The target was bacterial D-alanine--poly(phosphoribitol) ligase subunit 2: MTTIHNQIRQYVDDNFLLGARDLQYGNSDSLLDLHILDSTGVLELILFLEQTWGIQVADTEMLPENLDSVDAIAAYVQRKQAIKTAA

The starting binder was a nanobody (VHH): QVQLQESGGGLVQPGGSLRLSCAASGFTSSDAEDSWVRQAPGEGREWVSSILDRSGSTYYADSVKGRFTIARDNVKNTLYLLMDSLKSDDTAVYYCARIEISSSGFFHLYWGQGTQVTVSS

Computed backbone of the complex, before any changes:
């Protein structure tokens, strides 16, 4: 588990789960299927990612393979950081 | 095609008021969230306020609670931000944004072009 994974899990726990700390979820679990992420949270998640790692989330990149699990989000952030650094 | 167009920005004195509008077209009727987000020069985008289309529930960032009011007119398909007691810290480009459930089962995020709000004496 990377530092990025830890930061994403902390954000999810603090902002989406709040008092539901007994809910166990894995890094590969679908956040939509578990009802952890919905339309009310996705904008805040995107802005959190942009602010925390200095990336820009394009509309065409709002895909489940990028955003629907902790693993997906972490990999997405790492790919976006690599593009930002090369630019 | 989804289109969002902001208006109502301008120069205002501290303590003043402005009403921003966001005219929307091309939306499908679905569960959606409408939001205001602002960006001050040299900073990242900051969430300001949201309203859920289905429930009408409203949410505000702590920095604007009690001063800003979000509203939506579903007949005119227009989102509003009423800003009172404006401070210099509120100076930013204000964007409206809409999140809809996409046909692929995830989300589409749409942004307007932004309207400048400047609060200075």
């Amino acid at each position: 588990m990377t530092t990025i994974h830890n930061q994403i899990r902390q954000y999810v726990d603090d902002n989406f789960l709040l008092g539901a700390r007994d809910l166990q979820y894995g890094n590969s679990d679908s956040l939509l299927d578990l009802h952890i992420l919905d339309s009310t949270g996705v904008l805040e998640l995107i802005l959190f990612l942009e602010q925390t790692w200095g990336i820009q989330v394009a509309d065409t990149e709002m895909l489940p393979e990028n955003l629907d699990s902790v693993d997906a989000i972490a990999a997405y952030v790492q790919r976006k950081q690599a593009i930002k650094t090369a630019a | 095609q989804v289109q969002l167009q902001e208006s109502g920005g301008g120069l205002v004195q501290p303590g003043g008021s402005l009403r921003l509008s966001c005219a929307a077209s091309g939306f499908t009727s679905s569960d959606a969230e409408d939001s205001w987000v602002r960006q001050a020069p040299g900073e990242g985008r900051e969430w300001v306020s949201s309203i859920l289309d289905r429930s009408g529930s409203t949410y505000y960032a702590d920095s604007v609670k009690g001063r800003f009011t979000i509203a939506r007119d579903n007949v005119k398909n227009t989102l509003y931000l009423l800003m009172d007691s404006l401070k210099s810290d509120d100076t930013a480009v204000y964007y409206c944004a809409r999140i809809e459930i996409s046909s692929s089962g995830f989300f589409h995020l749409y942004w307007g072009q932004g309207t400048q709000v400047t609060v200075s004496s």

Residues are numbered sequentially along each chain, not by an antibody scheme. All structures and effects on binding were computed rather than measured.

The target site was mostly helical, with a hydrophobic surface formed by L32, V42, L43, L47, M62, L63, P64 and L67. Alongside lay the small polar S39 and T40 and several acids, including D33, D38, E44, E50 and D68.

The starting nanobody covered much of this surface with CDR3 residues I99, F106, F107 and L109, aided by framework V37 and W111. Its E33 (CDR1) and L52 (CDR2) rested on target T40, and framework R45 formed a salt bridge with target E50.

## Variant 1

L52→E/G105→K/F106→R/F107→M was predicted to stabilize the complex and became the current lead. In CDR3, G105 had only grazed target L32, whereas K105 lay against L32 and P64, hydrogen-bonded to S30 and formed salt bridges with D33 and D68. Lysine suits such a boundary, offering a nonpolar stem and a charged tip.

R106 kept only target L63 from the phenylalanine's broad footprint, but M107 took over M62 and L67 and made a backbone-to-backbone hydrogen bond with M62. E52 gained a hydrogen bond to target T40, though near the like-charged D38. The four contributions could not be separated.

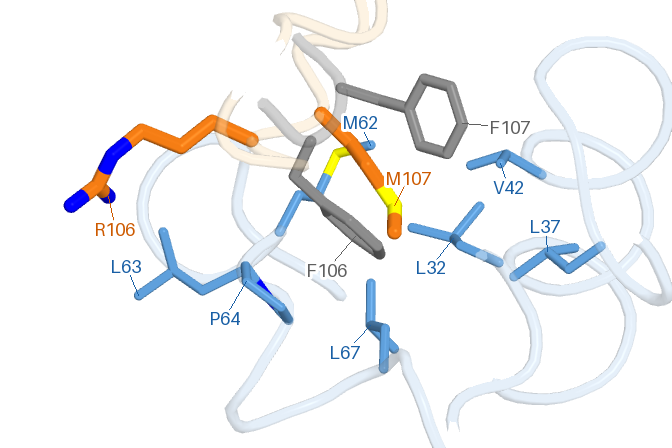
F107→M and F106→R near target V42, M62, L63 and L67, with old side chains gray, new ones orange and target residues blue. In every panel, a dashed line is a polar contact in that particular model; only those that persist from model to model count as bonds in the text.

## Variant 2

R106→A left predicted stability about the same and was not kept. Arginine had leaned on target L63, while alanine made no lasting contact, suggesting that this interaction added little.

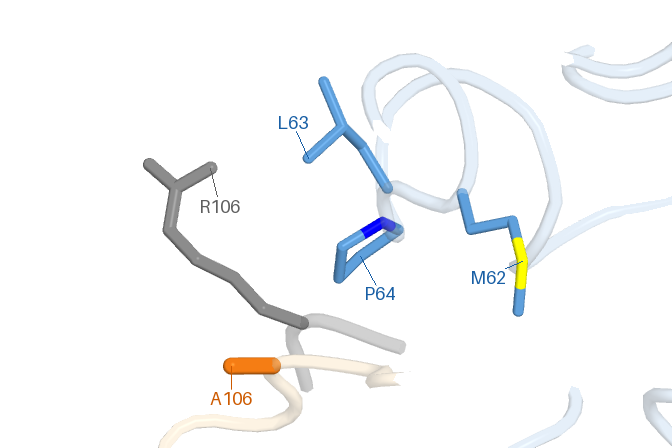
R106→A beside target M62, L63 and P64.

## Variant 3

The CDR3 substitution I99→V was predicted to stabilize the complex and was carried forward. Isoleucine had contacted target S39 and V42. Valine kept both and added L43, while binder I101 gained V42. Removing one carbon may have let the loop settle more closely against the helix.

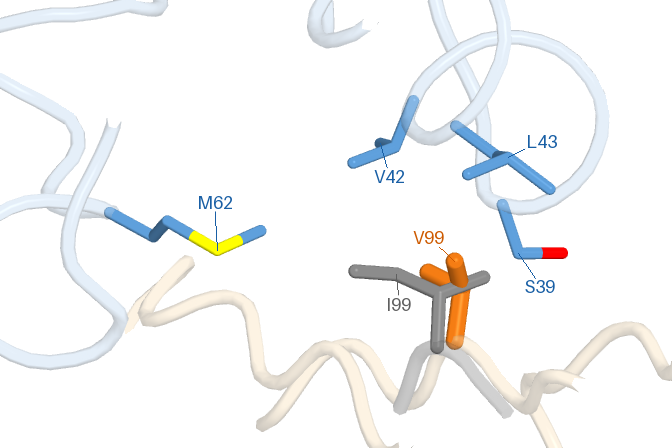
I99→V with target S39, V42, L43 and M62.

## Variant 4

E33→Y/K105→N was predicted to destabilize the complex and was dropped. Y33 touched target S39 and T40, as glutamate had. The shorter, neutral N105 retained target L32 and hydrogen-bonded to D33, but lost S30, P64 and both salt bridges. The missing charge was a plausible cause, although tyrosine may have contributed.

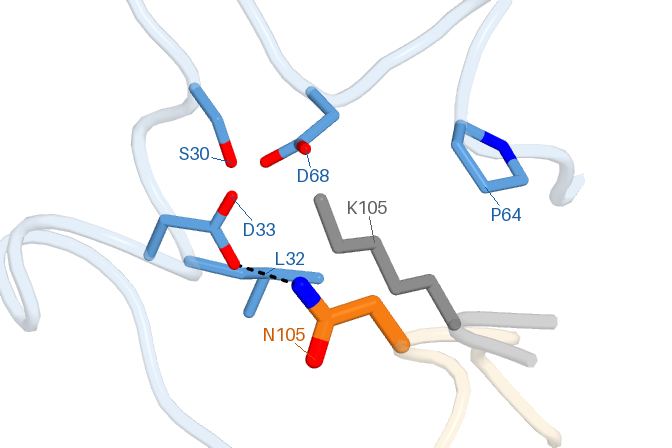
K105→N near target S30, D33 and D68.

## Variant 5

Pairing E33→H/K105→R was also predicted to destabilize the complex, so the current lead stood. R105 reproduced the lysine's contacts, and H33 added a hydrogen bond to target T40. Only the contact between binder I101 and target V42 disappeared, leaving the result largely unexplained.

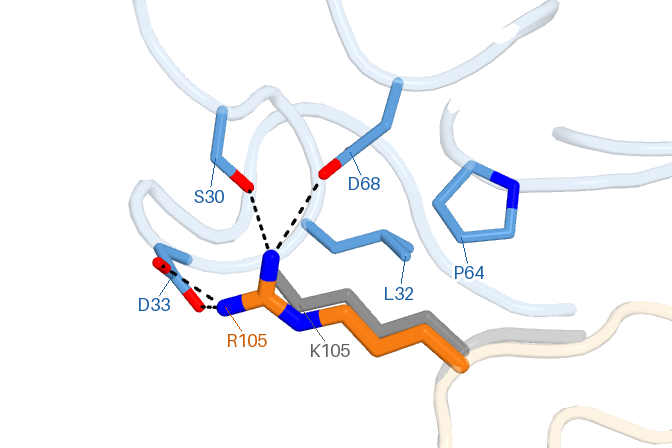
K105→R near target L32, D33 and D68.

## Variant 6

With E33→V/Y59→F/I101→R/S104→D, the complex was predicted to be less stable, and the variant was set aside. V33 kept the glutamate's contacts, F59 in CDR2 reached target T40, and D104 had no steady partner. I101 had lain against target D38, S39 and V42, but arginine merely brushed S39. Binder V99 also lost target L43, and M107 lost L32 and its backbone bond to M62, suggesting a wider disturbance of CDR3.

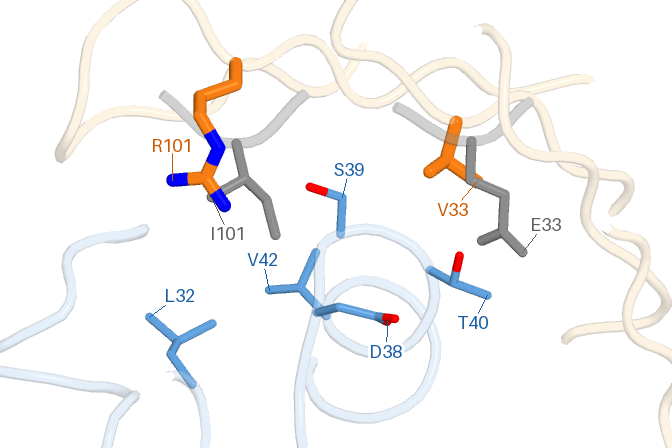
E33→V and I101→R near target D38, S39, T40 and V42.

## Variant 7

T58→P made no appreciable difference to predicted stability and was not retained. Neither residue at this CDR2 position steadily engaged the target.

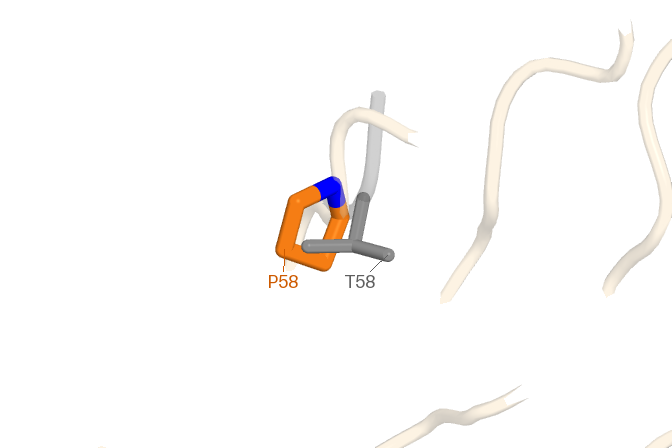
T58→P, with no target residue close enough to draw.

## Variant 8

S29→F/E33→S/M107→F/H108→S was predicted to be roughly neutral, leaving the current lead in place. S33 gained hydrogen bonds to target S39 and T40. F107 kept the methionine's hydrophobic partners and added target L63, but the backbone bond to M62 vanished, as did one from binder L109 to target D59. Positions 29 and 108 had little or no contact either way. Gains and losses may have cancelled.

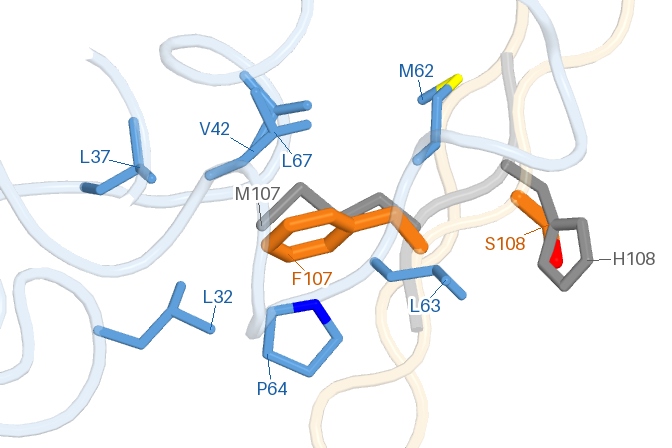
M107→F and H108→S near target L32, M62, L63 and L67.

## Variant 9

R106→N/M107→Y was predicted to destabilize the complex and was discarded. N106 only skimmed target L63 and P64. Y107 reached target L37 but lost the backbone bond to M62, while binder V99 and I101 lost L43 and V42, respectively. Since position 106 had tolerated alanine, the likelier cause was a bulky, polar-tipped tyrosine in a hydrophobic patch.

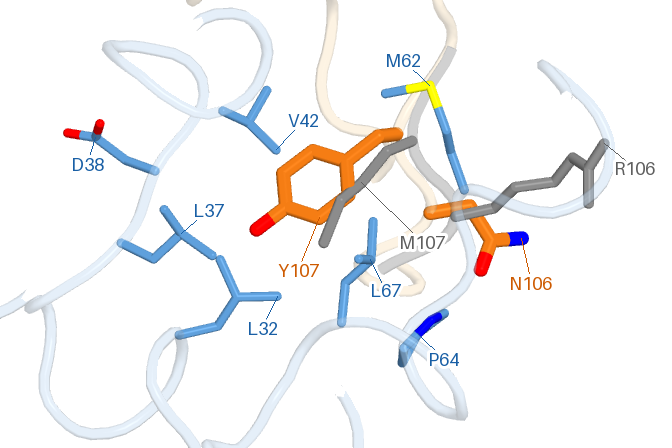
M107→Y and R106→N near target L37, V42, M62 and P64.

## Variant 10

A large destabilization was predicted for E33→R/V99→I/I101→L/L109→V, which was not adopted. R33 gained a salt bridge with target E44, but the shorter V109 lost L43 and the backbone bond to D59. L101 traded target D38 and V42 for L32, and M107 lost its backbone bond. Restoring I99 also reversed a favorable substitution. The altered CDR3 fit may have outweighed any benefit from the new charge pair.

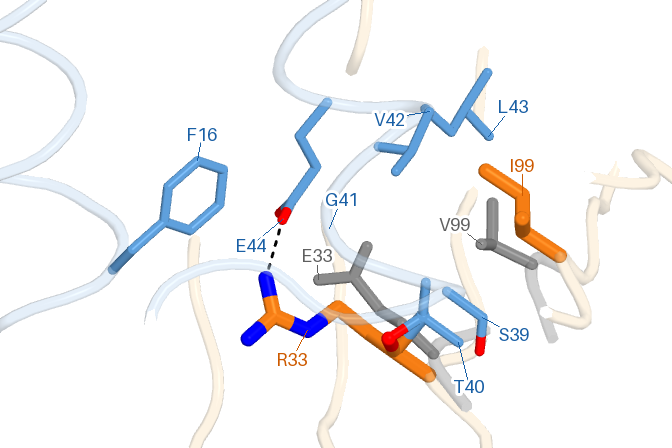
E33→R and V99→I near target T40, V42, L43 and E44, with the old binder laid onto the new pose.

## Variant 11

Predicted stability was essentially unchanged by E33→S/S57→T/T58→I/M107→L, and the current lead remained. S33 again hydrogen-bonded to target S39 and T40, while positions 57 and 58 stayed out of steady contact. L107 held target V42, M62 and L67 but gave up L32 and the backbone bond, perhaps offsetting any gain from serine.

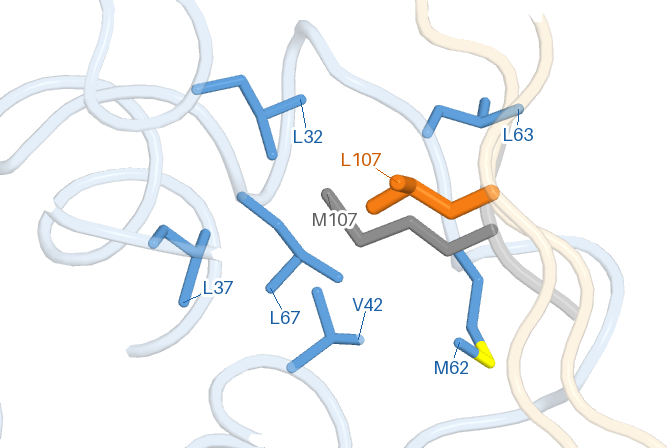
M107→L among target L32, V42, M62 and L67.

## Variant 12

V99→A/L109→N was predicted to destabilize the complex severely and was dropped. No reliable binding pose emerged, so the new contacts were unknown. V99 and L109 had together covered target S39, V42, L43 and M62. Shrinking one and making the other polar probably undermined that largely hydrophobic fit.

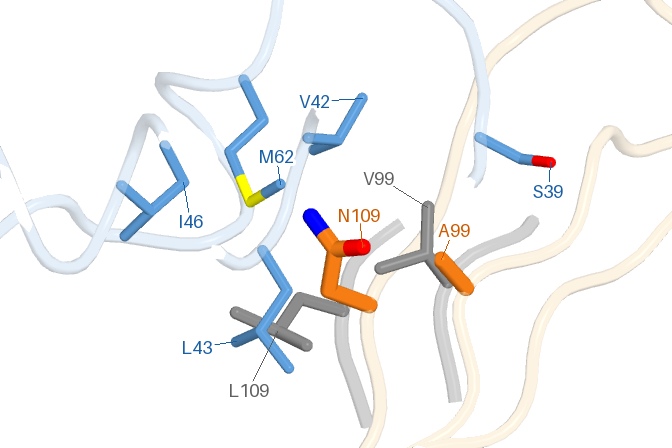
L109→N and V99→A near target V42, L43 and M62, with the variant laid onto the earlier design's pose.

## Variant 13

For Y59→F/V99→A/I101→F/R106→Y, predicted stability fell sharply, and nothing was kept. The binder could not be placed with confidence. V99 and I101 had both rested on target S39 and V42, so a smaller residue beside a bulkier one may have fitted that helix poorly.

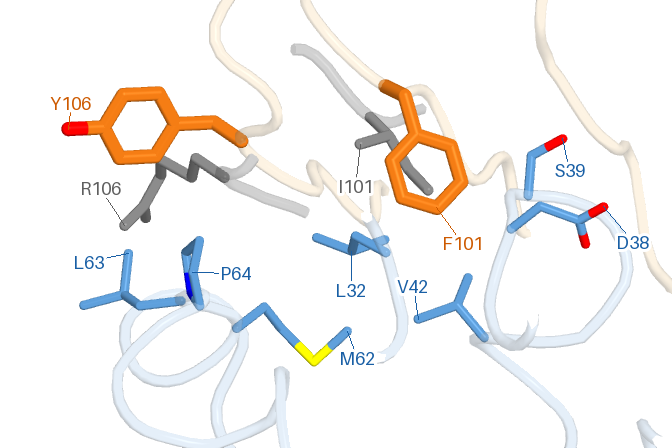
I101→F and R106→Y near target S39, V42 and L63.

## Variant 14

E52→Y/S104→T/K105→N/R106→G was predicted to destabilize the complex greatly and was set aside. Its pose was too uncertain to assign contacts. Asparagine could not replace the lysine's salt bridges to target D33 and D68, and glycine may have loosened CDR3, but neither effect was isolated.

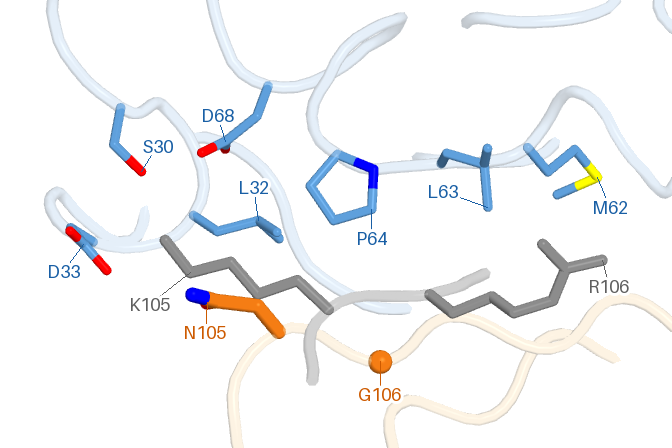
K105→N and R106→G near target D33, L63 and D68.

## Variant 15

In CDR1, D31→N/E33→A was predicted to stabilize the complex strongly, and it became the current lead. Position 31 still only grazed target S39, and A33 touched S39 and T40 as glutamate had. Binder S50 gained target T40, M107 exchanged L32 for L63, and I101 lost D38 and V42.

These shifts did not explain so large a gain. Removing two negative charges facing an acidic target may have helped, as may a small side chain at 33. Earlier variants replacing E33 had brought no improvement, though all carried other substitutions.

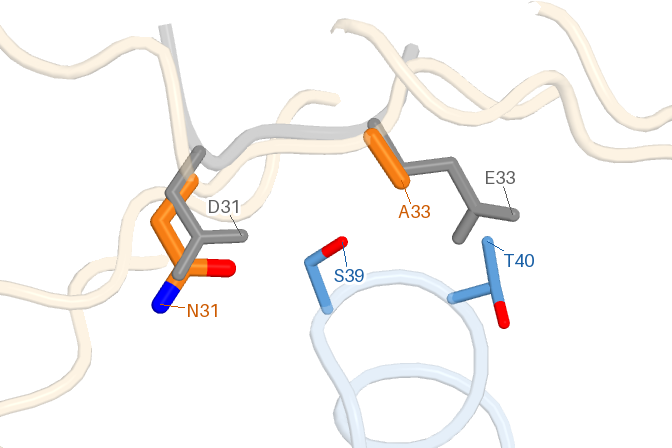
E33→A and D31→N beside target S39 and T40.

## Variant 16

S102→G was predicted neither to stabilize nor to destabilize the complex appreciably, and was not kept. This CDR3 position had no steady target contact before or after. Binder S50 lost target T40 at no evident cost.

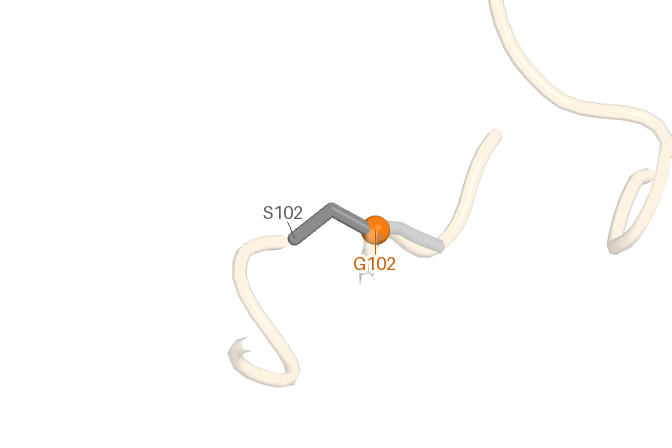
S102→G, with no target residue close enough to draw.

## Final design

Variant 15 was the best overall, with a predicted complex far more stable than the starting one. It carried D31→N/E33→A/L52→E/I99→V/G105→K/F106→R/F107→M.

Its sequence was: QVQLQESGGGLVQPGGSLRLSCAASGFTSSNAADSWVRQAPGEGREWVSSIEDRSGSTYYADSVKGRFTIARDNVKNTLYLLMDSLKSDDTAVYYCARVEISSSKRMHLYWGQGTQVTVSS

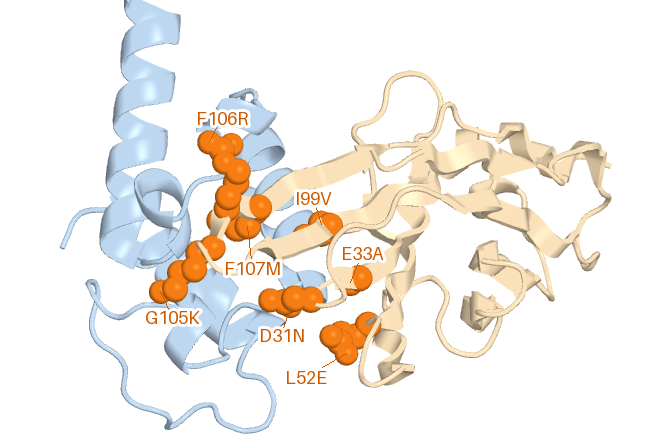
The final complex, with the target pale blue, the binder pale orange and side chains that differ from the start as orange spheres.

The predictions favored aliphatic side chains at binder positions 99, 101 and 109, with methionine at 107, covering target S39, V42, L43, M62 and L67. Valine over isoleucine at 99 was the only gain traced to a single substitution. Framework V37 and W111 extended this cover, while binder K105 paired with target D33 and D68, and binder R45 with target E50. Near target S39 and T40, the neutral pair N31 and A33 was favored. Binder positions 58, 102 and 106 tolerated the single substitutions tried.

The predictions disfavored combinations that replaced K105, even with arginine, put tyrosine at 107, altered I101, cut V99 to alanine, or made L109 smaller or polar.